The surface this binder covers belongs to tRNA-specific adenosine deaminase from Bacteria. It combines helices from the first part of the chain, which offer a largely greasy strip, with loops from further along that are rich in histidine and arginine. No binding measurements stand behind what follows: the structures and the effects of every mutation are computed.

The target's sequence: MSDNVVSPVDLIEQATAQFAGRPSWDDYFMATAMLLSTRSACDRLHVGCVIVSGGDRKNRIIAAGYNGYLPGTPHVSRVRDGHEQATVHAEQNAIADAARRGASVEGCVAYVTHFPCINCAKILASSGIAEIRYRADYHNDPLVEPLLTDAGVRVTKLA

The starting binder, a 79-residue minibinder: HRKMSKETARRLFNFLKEQYEKNKDNPQLSGIILTLMYLVAAIAAQNDDDDDDEAAEFAAETDELERERYERFYGGYYQ

Here is the predicted structure of the unmutated complex.
Amino acid sequence: MSDNVVSPVDLIEQATAQFAGRPSWDDYFMATAMLLSTRSACDRLHVGCVIVSGGDRKNRIIAAGYNGYLPGTPHVSRVRDGHEQATVHAEQNAIADAARRGASVEGCVAYVTHFPCINCAKILASSGIAEIRYRADYHNDPLVEPLLTDAGVRVTKLA
Amino acid sequence: HRKMSKETARRLFNFLKEQYEKNKDNPQLSGIILTLMYLVAAIAAQNDDDDDDEAAEFAAETDELERERYERFYGGYYQ
Repeated sequence: MSDNVVSPVDLIEQATAQFAGRPSWDDYFMATAMLLSTRSACDRLHVGCVIVSGGDRKNRIIAAGYNGYLPGTPHVSRVRDGHEQATVHAEQNAIADAARRGASVEGCVAYVTHFPCINCAKILASSGIAEIRYRADYHNDPLVEPLLTDAGVRVTKLA
Repeated sequence: HRKMSKETARRLFNFLKEQYEKNKDNPQLSGIILTLMYLVAAIAAQNDDDDDDEAAEFAAETDELERERYERFYGGYYQ
């Protein structure tokens, strides 16, 4: 029998009411990506991604995503060669969100909770993302950083 | 700018840690709690007191709990 003393919203409100300062933009957007990741129903790692504008209208959330099953499909894991196939990655869903909104991500910063896989790195670079900021290492493919360097995309691990 | 006092940061972090332990079997709520702990550590680190590494300890503990949570819910295959 589970004893749930505090709802999620009440807990967030109770904690944030005691804050006496503001997180940096990096910490704020990374925390936003972390919160998004809690929406994931994947049987695997829960990942969140927030795409944020730069330039004159900087620090605007342009698009967001978490890793999830395609809308309207069963939440059934399908693994091939040790990799989940049934879910779309958070980075891919964030780019798709921007595409569905008709929003450009050119020059934007992608905040991702975990180091991107090679396929997500390629999609982010190809869409015009200028920088990827991530928090946690996760089976980092050594090809990602050289590939992104060649494309002029910065990769930064946040402390 | 206002700064969060060391006493407030410590009390809030420990409260959230207690909430994490009570809810560690709930993947969504435990993730929300860790996000709040991350923010507390980040805000605490904004203090200029170089004789106090308590904010770094909060951050390190949050990272360790995140690894524990990962193994609890997500170990096994690559994304």

In the starting model, the binder's first two helices supply leucines, isoleucines and F15 to the target's P8, L11, I12, A15 and F19. Y38 hydrogen-bonds to the target's D27, and D63 forms a salt bridge with its R135. The binder's third helix and tail, including Y70, Y74, Y78 and Q79, meet target loops around R44, H46, H83 and H139. Each mutant below is compared with the parent, meaning the best design so far.

In what direction, if any, would L36F/Y78W move binding to the target? Sharply downward, the model predicts, so the parent stays. In the parent, L36 on the binder's second helix touches the target's L11, I12 and A15; F36 keeps only I12. Y78, in the tail, touches H83 and H139 and shares backbone hydrogen bonds with G82 and E84, whereas W78 keeps only H139. Both newcomers are bulkier, which may be why they fit less well, though the pair can't be separated.

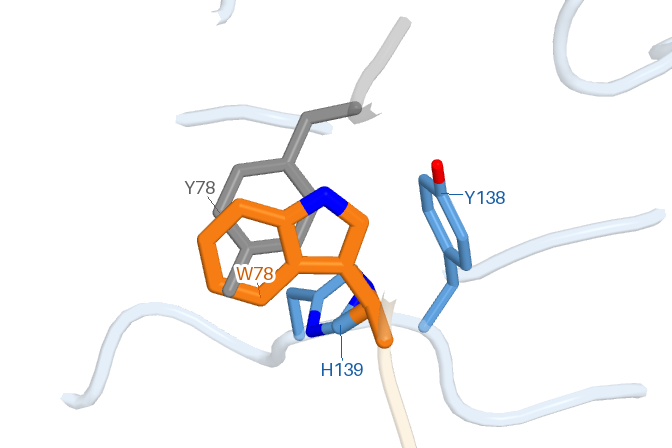
Y78W beside the target's Y138 and H139, with the old binder laid onto the new pose; the old side chain is gray, the new one orange and the target's residues blue. Each close-up shows one of several predicted models, with close polar atoms joined by dashes; the text follows the consensus of the predictions, so the two can differ.

Would you expect K3F/L39I/Y74F/Y78Q to loosen this binder's hold on the target? Yes, by a lot, according to the prediction, and the parent is kept. Its L39 sits among the target's F19, P23 and A31, its Y74 touches R44 and H46 and hydrogen-bonds to H46, and its Y78 meets H83 and H139. K3 has only a slight contact with A20. The mutant's modelled pose is too uncertain to show what replaces these contacts. Glutamine does remove an aromatic ring at position 78, but nothing here singles out one mutation.

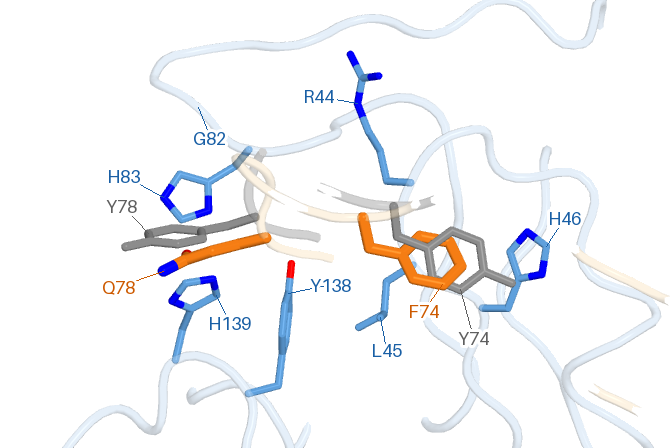
Y78Q and Y74F, with the target's R44, L45, H46, G82, H83, Y138 and H139.

Is the K3I/Q28M/T35W/E66D mutant expected to keep, gain or lose binding? To lose it, with a large predicted drop, so the parent carries on. T35, on the binder's second helix, rests against the target's A31 and M34. The other three positions make only slight contacts: K3 with A20, Q28 with T38 and E66 with R135. Again the model gives no dependable pose. Tryptophan is far larger than threonine, so crowding at position 35 is a reasonable suspicion, but no more than that with four mutations at once.

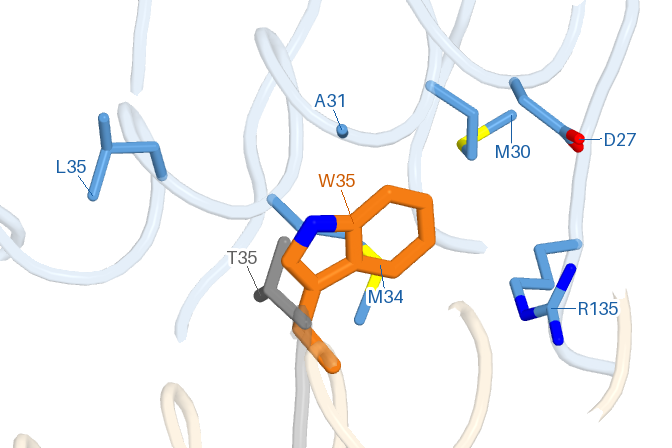
T35W, with the target's D27, M30, A31, M34, L35 and R135.

Does F15R/D63H compromise recognition of the target? Yes, the prediction is plainly worse, and the parent stands. F15, on the binder's first helix, touches the target's L11; R15 loses that and just grazes Q18. H63 gives up the salt bridge to R135 but still hydrogen-bonds to it, while the binder's E66 picks up a salt bridge with the same arginine. With R135 still well engaged, the likelier problem is a charged side chain replacing a greasy one near L11, although the two mutations were never tested apart.

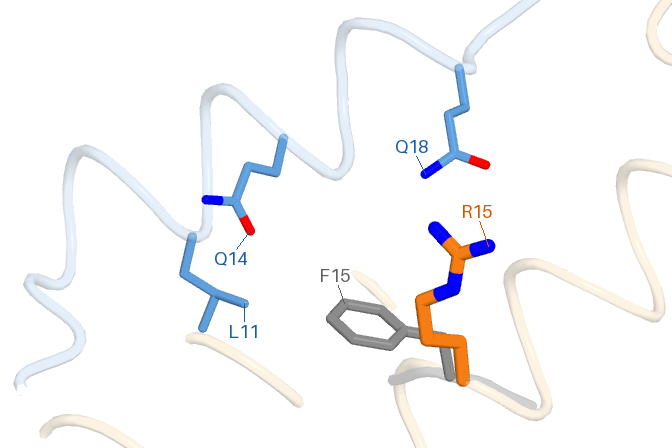
F15R, with the target's L11, Q14 and Q18.

Suppose F15Y/E66M/Y74I/Q79F were introduced into the binder. What would happen to its binding? It would probably weaken, the model says, so the parent remains. Y15 makes only slight contact with the target's L11 and Q14. M66 gains M34 and a firmer touch on R135. I74 contacts R44 and L45 but loses H46, which the binder's R69 now hydrogen-bonds instead. F79 loses everything Q79 had: hydrogen bonds to N67 and Y138, and contact with H89. Phenylalanine's side chain can't hydrogen-bond, which may contribute, but the blame can't be divided among the four.

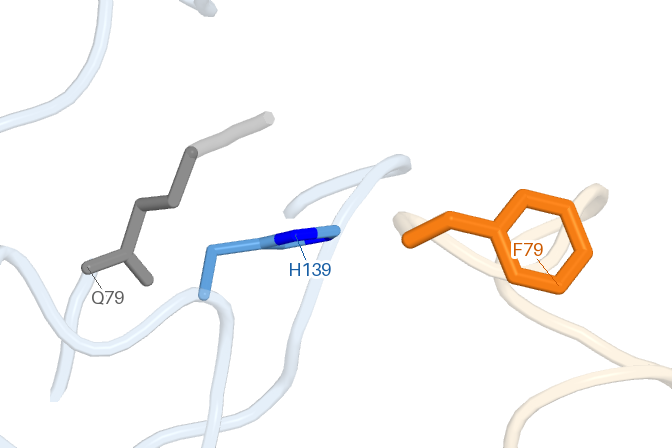
Q79F near the target's H139, with the old binder laid onto the new pose.

Is K22A/L34G/I43L/N47D a neutral change as far as binding goes? Yes, predicted binding is about the same, and the parent is retained. On the binder's second helix, I43 touches the target's F19 and P23; L43 keeps both and adds R22. Position 34 has a slight contact with M34 before and after, and positions 22 and 47 have no lasting contact either way. With three of the four sites so little involved, a small effect is unsurprising.

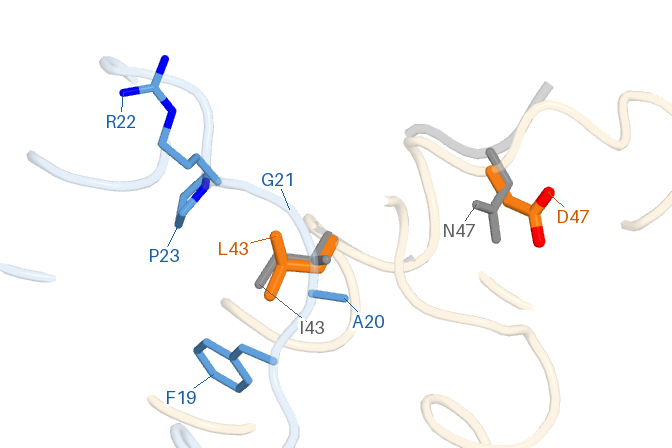
I43L and N47D, with the target's F19, A20, G21, R22 and P23.

In what direction would R11S/L12A move binding? Downward, and far, by the model's estimate; the parent is unchanged. L12, on the binder's first helix, sits against the target's A15, Q18 and F19. A12 touches only Q18, though its backbone hydrogen-bonds there. Position 11 grazes Q18 in both versions. The binder's T8, F15 and L16 gain contacts with Q18, Q14 and A15 respectively, while M4 loses its backbone hydrogen bond with A20. Alanine is probably too small to replace leucine here, though R11S came along with it.

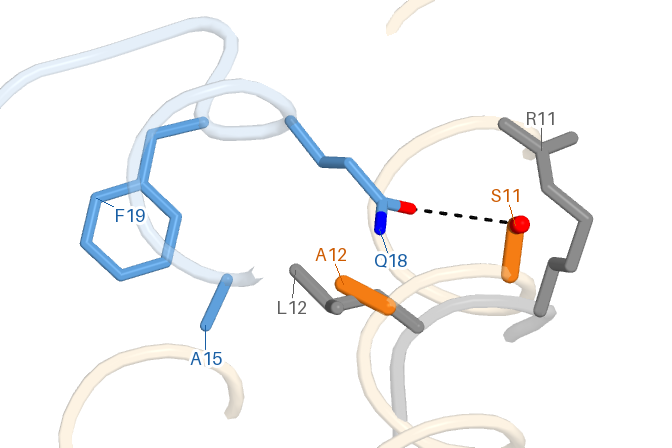
L12A and R11S, with the target's A15, Q18 and F19.

Would you expect L12F/E66R to loosen the binder's hold? Yes, the predicted loss is large, and the parent stays in place. The same L12 contacts with the target's A15, Q18 and F19 are at stake, along with E66's slight touch on R135. The mutant's pose is too uncertain to read new contacts from. Phenylalanine adds bulk at position 12, and arginine brings positive charge towards the positive R135; either could plausibly hurt.

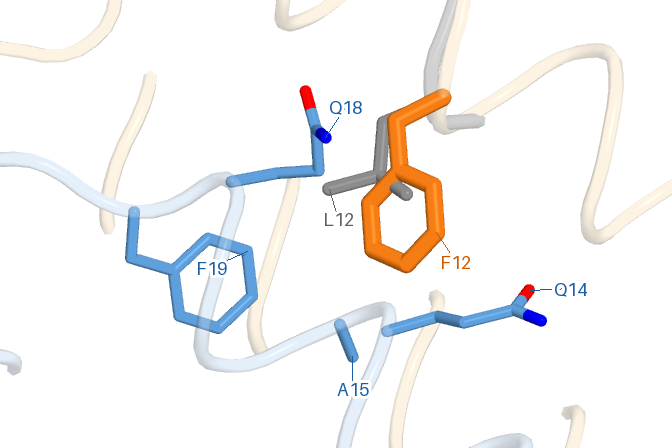
L12F, with the target's Q14, A15, Q18 and F19.

Is the I43L/Y74F mutant likely to keep, gain or lose binding? To gain it, the model predicts, and this mutant becomes the new parent. L43 touches the target's F19 and P23 as I43 did, and adds G21 and R22. F74, on the binder's third helix, gives up the tyrosine's hydrogen bond to H46 but still touches R44 and H46, and now L45 too. M4 loses its backbone hydrogen bond with A20. The added greasy contact with L45 may make up for the lost hydrogen bonds, but the two mutations share the credit.

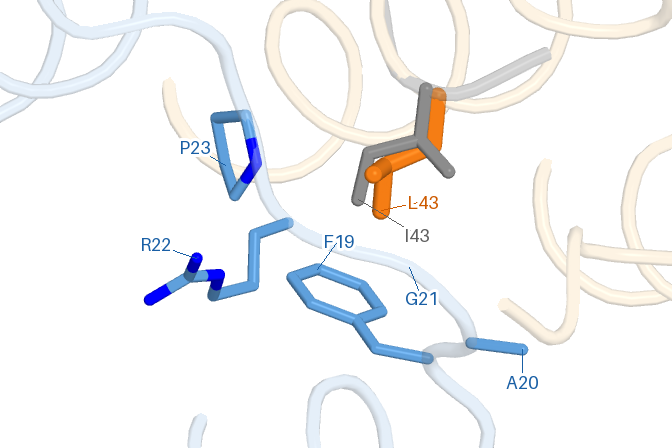
I43L, with the target's F19, A20, G21, R22 and P23.

Does Y78H/Q79Y compromise recognition? No, it is predicted to be about unaffected, and the parent isn't replaced. In this parent, Y78 touches the target's H139, and Q79 only brushes H83 and Y138. H78 touches H83 and H139 and forms backbone hydrogen bonds with G82 and E84. Y79 reaches R44, L45, V47, H89 and Y138, with a backbone hydrogen bond to the last. That is a fuller set of contacts for no predicted gain, and the contacts themselves don't say why.

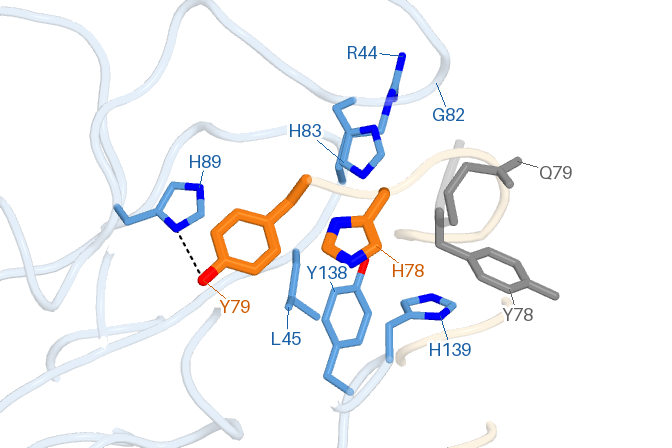
Q79Y and Y78H, with the target's R44, L45, G82, H83, H89, Y138 and H139 and the old binder laid onto the new pose.

Suppose L29F/I33W were introduced. What would happen to binding? It would probably weaken severely, on the model's reckoning, so the parent continues. Both residues are on the binder's second helix, L29 against the target's P8 and I33 against L11. No trustworthy pose emerges for the mutant. Both replacements are larger and aromatic, so overcrowding is a fair guess, without saying which matters more.

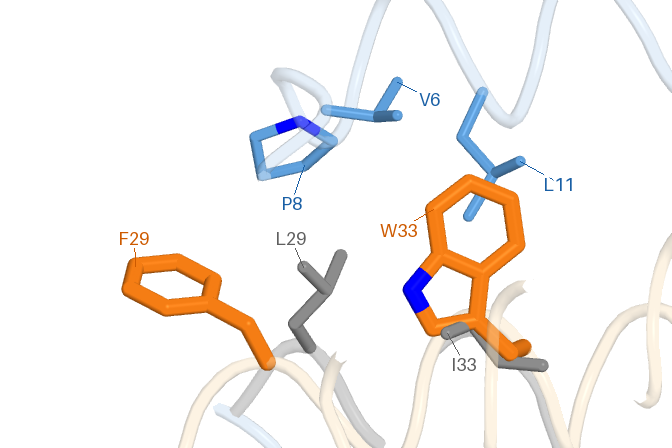
L29F and I33W, with the target's V6, P8 and L11 and the mutant laid onto the earlier design's pose.

Is R69Y/F74Y a neutral change? No, it is predicted to be detrimental, and the parent holds. F74 touches the target's R44, L45 and H46, while Y74 has only light contact with D43 and R44. Position 69 loses its slight touch on H46. Nearby, the binder's Y70 trades Y138 for H114, and Y77 trades R44 for a backbone hydrogen bond to Y138. The more polar tyrosine may suit the spot by L45 less well, but R69Y could also play a part.

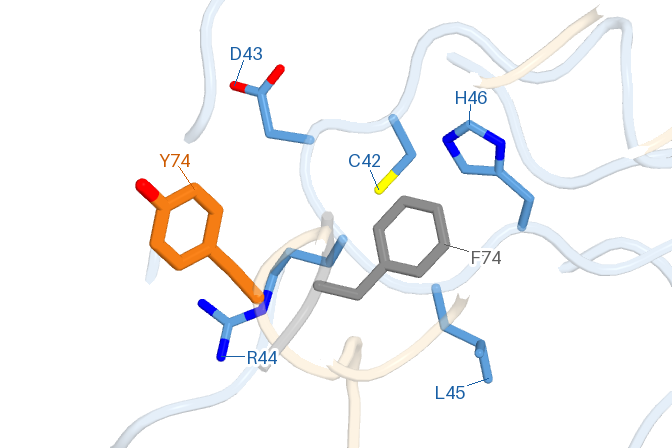
F74Y, with the target's C42, D43, R44, L45 and H46.

In what direction does L34I/Y38L/L43N/Y77H move binding? Steeply downward, as predicted, leaving the parent as it was. L38 loses the hydrogen bond to the target's D27 and the contact with M30, keeping M34 and R135. N43 still touches F19 and hydrogen-bonds to the backbone of A20, but loses G21, R22 and P23. H77 only grazes R44, where Y77 had R44 and V79. Position 34 hardly changes. Leucine has no polar group to offer D27, which is probably one cost among several.

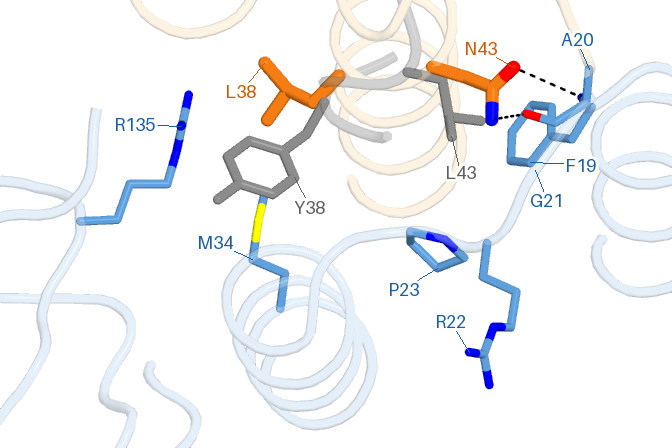
Y38L and L43N, with the target's F19, A20, G21, R22, P23, M34 and R135.

Would P27V/Y70E loosen the hold? No, the model expects it to tighten, and this mutant becomes the parent. At the start of the binder's second helix, P27 only skims the target's H46, while V27 makes firm contact. On the third helix, Y70 touches L45 and Y138; E70 turns to H114 instead, touching it and hydrogen-bonding to it. An acidic side chain is a natural partner for histidine, which may help, though P27V can't be ruled out as the source.

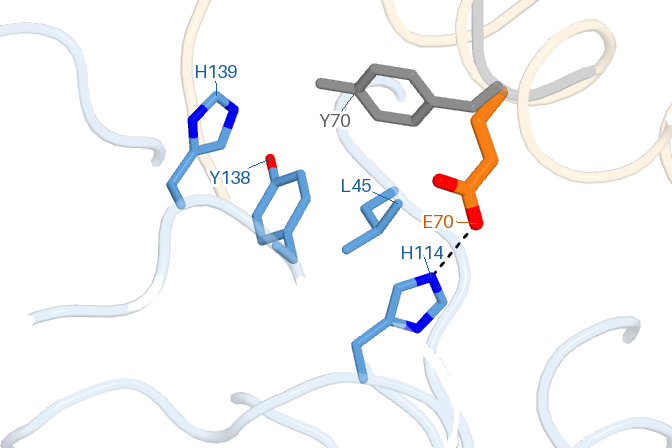
Y70E, with the target's L45, H114, Y138 and H139.

Does the Q28H/A42K mutant stand to keep, gain or lose binding? It should keep it, with little predicted change, and the parent is not replaced. H28 turns a slight touch on the target's T38 into a hydrogen bond to its backbone. K42 stays against D27, as A42 was, and adds a hydrogen bond to the backbone of A159. The binder's Y38 also gains A31. Why these extra contacts bring no predicted benefit isn't clear from the model.

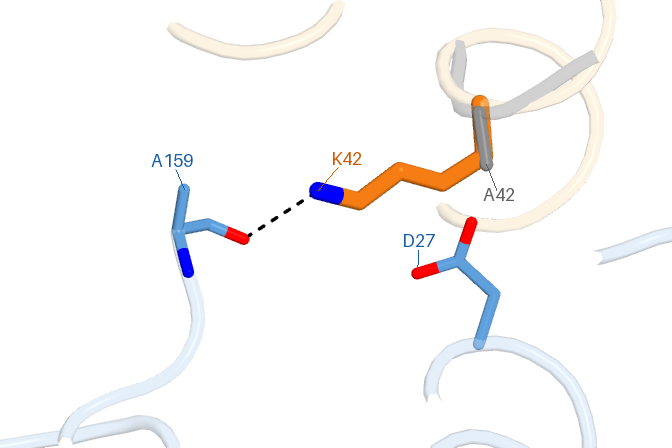
A42K, with the target's D27 and A159.

Does K22N/V40T/D63F/Y77L compromise recognition? No, recognition is predicted to improve, and this mutant is the new parent. N22 drops a salt bridge with the target's D3, and T40 keeps only a trace of V40's contact with F19. F63 replaces the salt bridge to R135 with contact through its ring. L77 keeps R44, loses V79 and G82, and gains a backbone hydrogen bond to Y138. Elsewhere the binder's Y38 gains A31, F74 gains D43 and G76 gains a backbone hydrogen bond to H139, while Y78 loses its backbone bonds with G82 and E84. An aromatic ring can interact well with arginine, so D63F may help, but four mutations share the result.

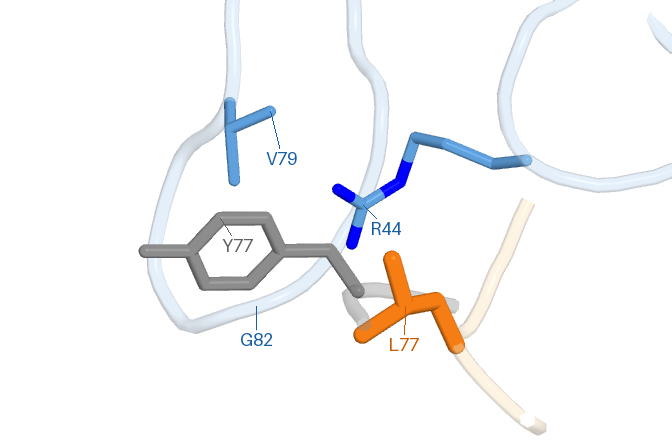
Y77L, with the target's R44, V79 and G82.

Suppose N23L/Q28M were introduced. What would happen? Binding would probably weaken, by the model's prediction, and the parent stays. L23, on the binder's first helix, gains contact with the target's V6, where N23 had none. M28 only lightly touches P8 and T38, while Q28 sat firmly against T38. The binder's F15 also loses L11, and V27 loses H46. Those losses may outweigh the single gain, and neither mutation can be blamed alone.

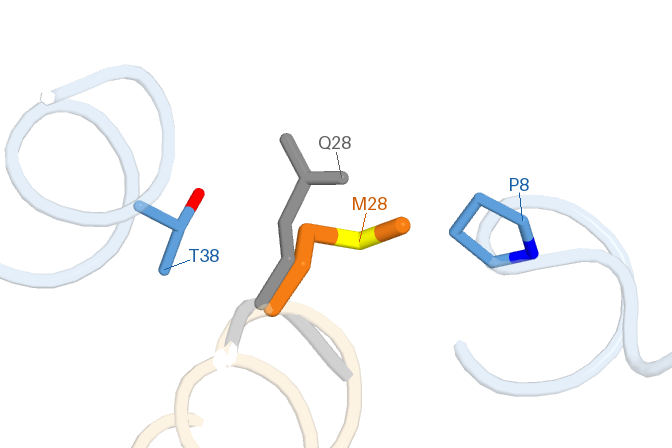
Q28M, with the target's P8 and T38.

Is K3R/R11F/L29Q/F63W neutral? No, it is predicted to be detrimental, so the parent is kept. Q29 swaps L29's contact with the target's P8 for a hydrogen bond to the backbone of V6. W63 stays on R135 and adds A136. R3 grazes A20 just as K3 did, and F11 loses a slight touch on Q18. Further off, E70 loses L45, and G76 and L77 lose their backbone hydrogen bonds to H139 and Y138, though Y78 gains Y138. A polar side chain beside P8 may be part of the trouble, but the four mutations can't be told apart.

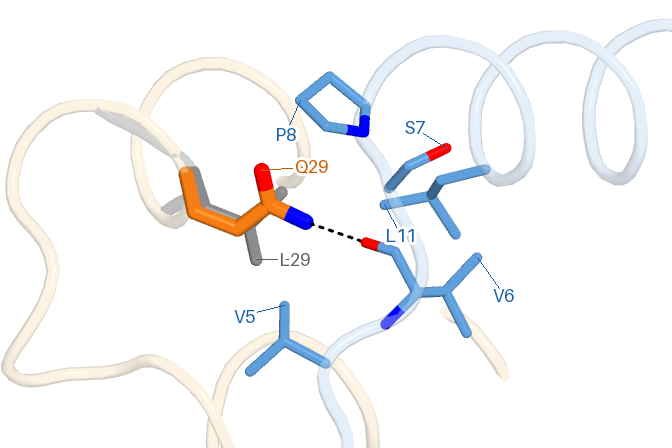
L29Q, with the target's V5, V6, S7, P8 and L11.

The parent left standing is the best design overall: HRKMSKETARRLFNFLKEQYENNKDNVQLSGIILTLMYLTAALAAQNDDDDDDEAAEFAAETFELEREREERFFGGLYQ

It is predicted to bind far better than the starting binder, and it differs by K22N, P27V, V40T, I43L, D63F, Y70E, Y74F and Y77L. Its modelled interface keeps the greasy core of the first two helices and Y38's hydrogen bond to the target's D27, while E66 now forms a salt bridge with R135.

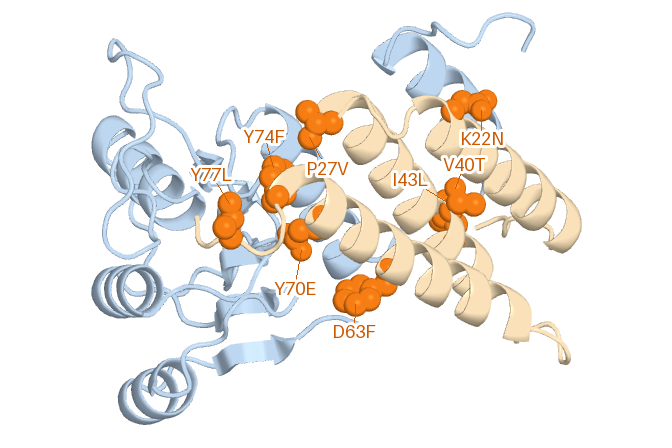
The whole final complex, with the target in pale blue, the binder in pale orange and the side chains that differ from the start as orange spheres.

What does this target want from a binder? Above all, the predictions favor a well-fitted greasy face against P8, L11, I12, A15 and F19. Binder positions 12, 29, 33 and 36 suit leucine or isoleucine, and position 15 suits phenylalanine. Mutants that changed these residues, whether to something larger, smaller, polar or charged, were all predicted to bind worse, though always with other mutations alongside. Leucine looks at home at position 43, near F19 and P23, and tyrosine at 38 is worth keeping for D27.

Around the loops, the needs are more specific. Phenylalanine at 74 is favored beside R44, L45 and H46, and glutamate at 70 beside H114, with valine at 27 against H46. R135 seems well served by phenylalanine at 63 with glutamate kept at 66. Tyrosine at 78 is a safe choice; histidine looked tolerable there, while tryptophan and glutamine appeared only in mutants with large predicted losses.

Avoid extra bulk in the helical core, and avoid giving up greasy contact there for a lone hydrogen bond. Don't count contacts as progress in themselves, either: the added ones at 28, 42, 78 and 79 brought no predicted gain. Positions 22, 34 and 47, which touch the target little or dispensably, look like the freer places to vary. Since most mutations were tried in groups, these are leanings to test one at a time.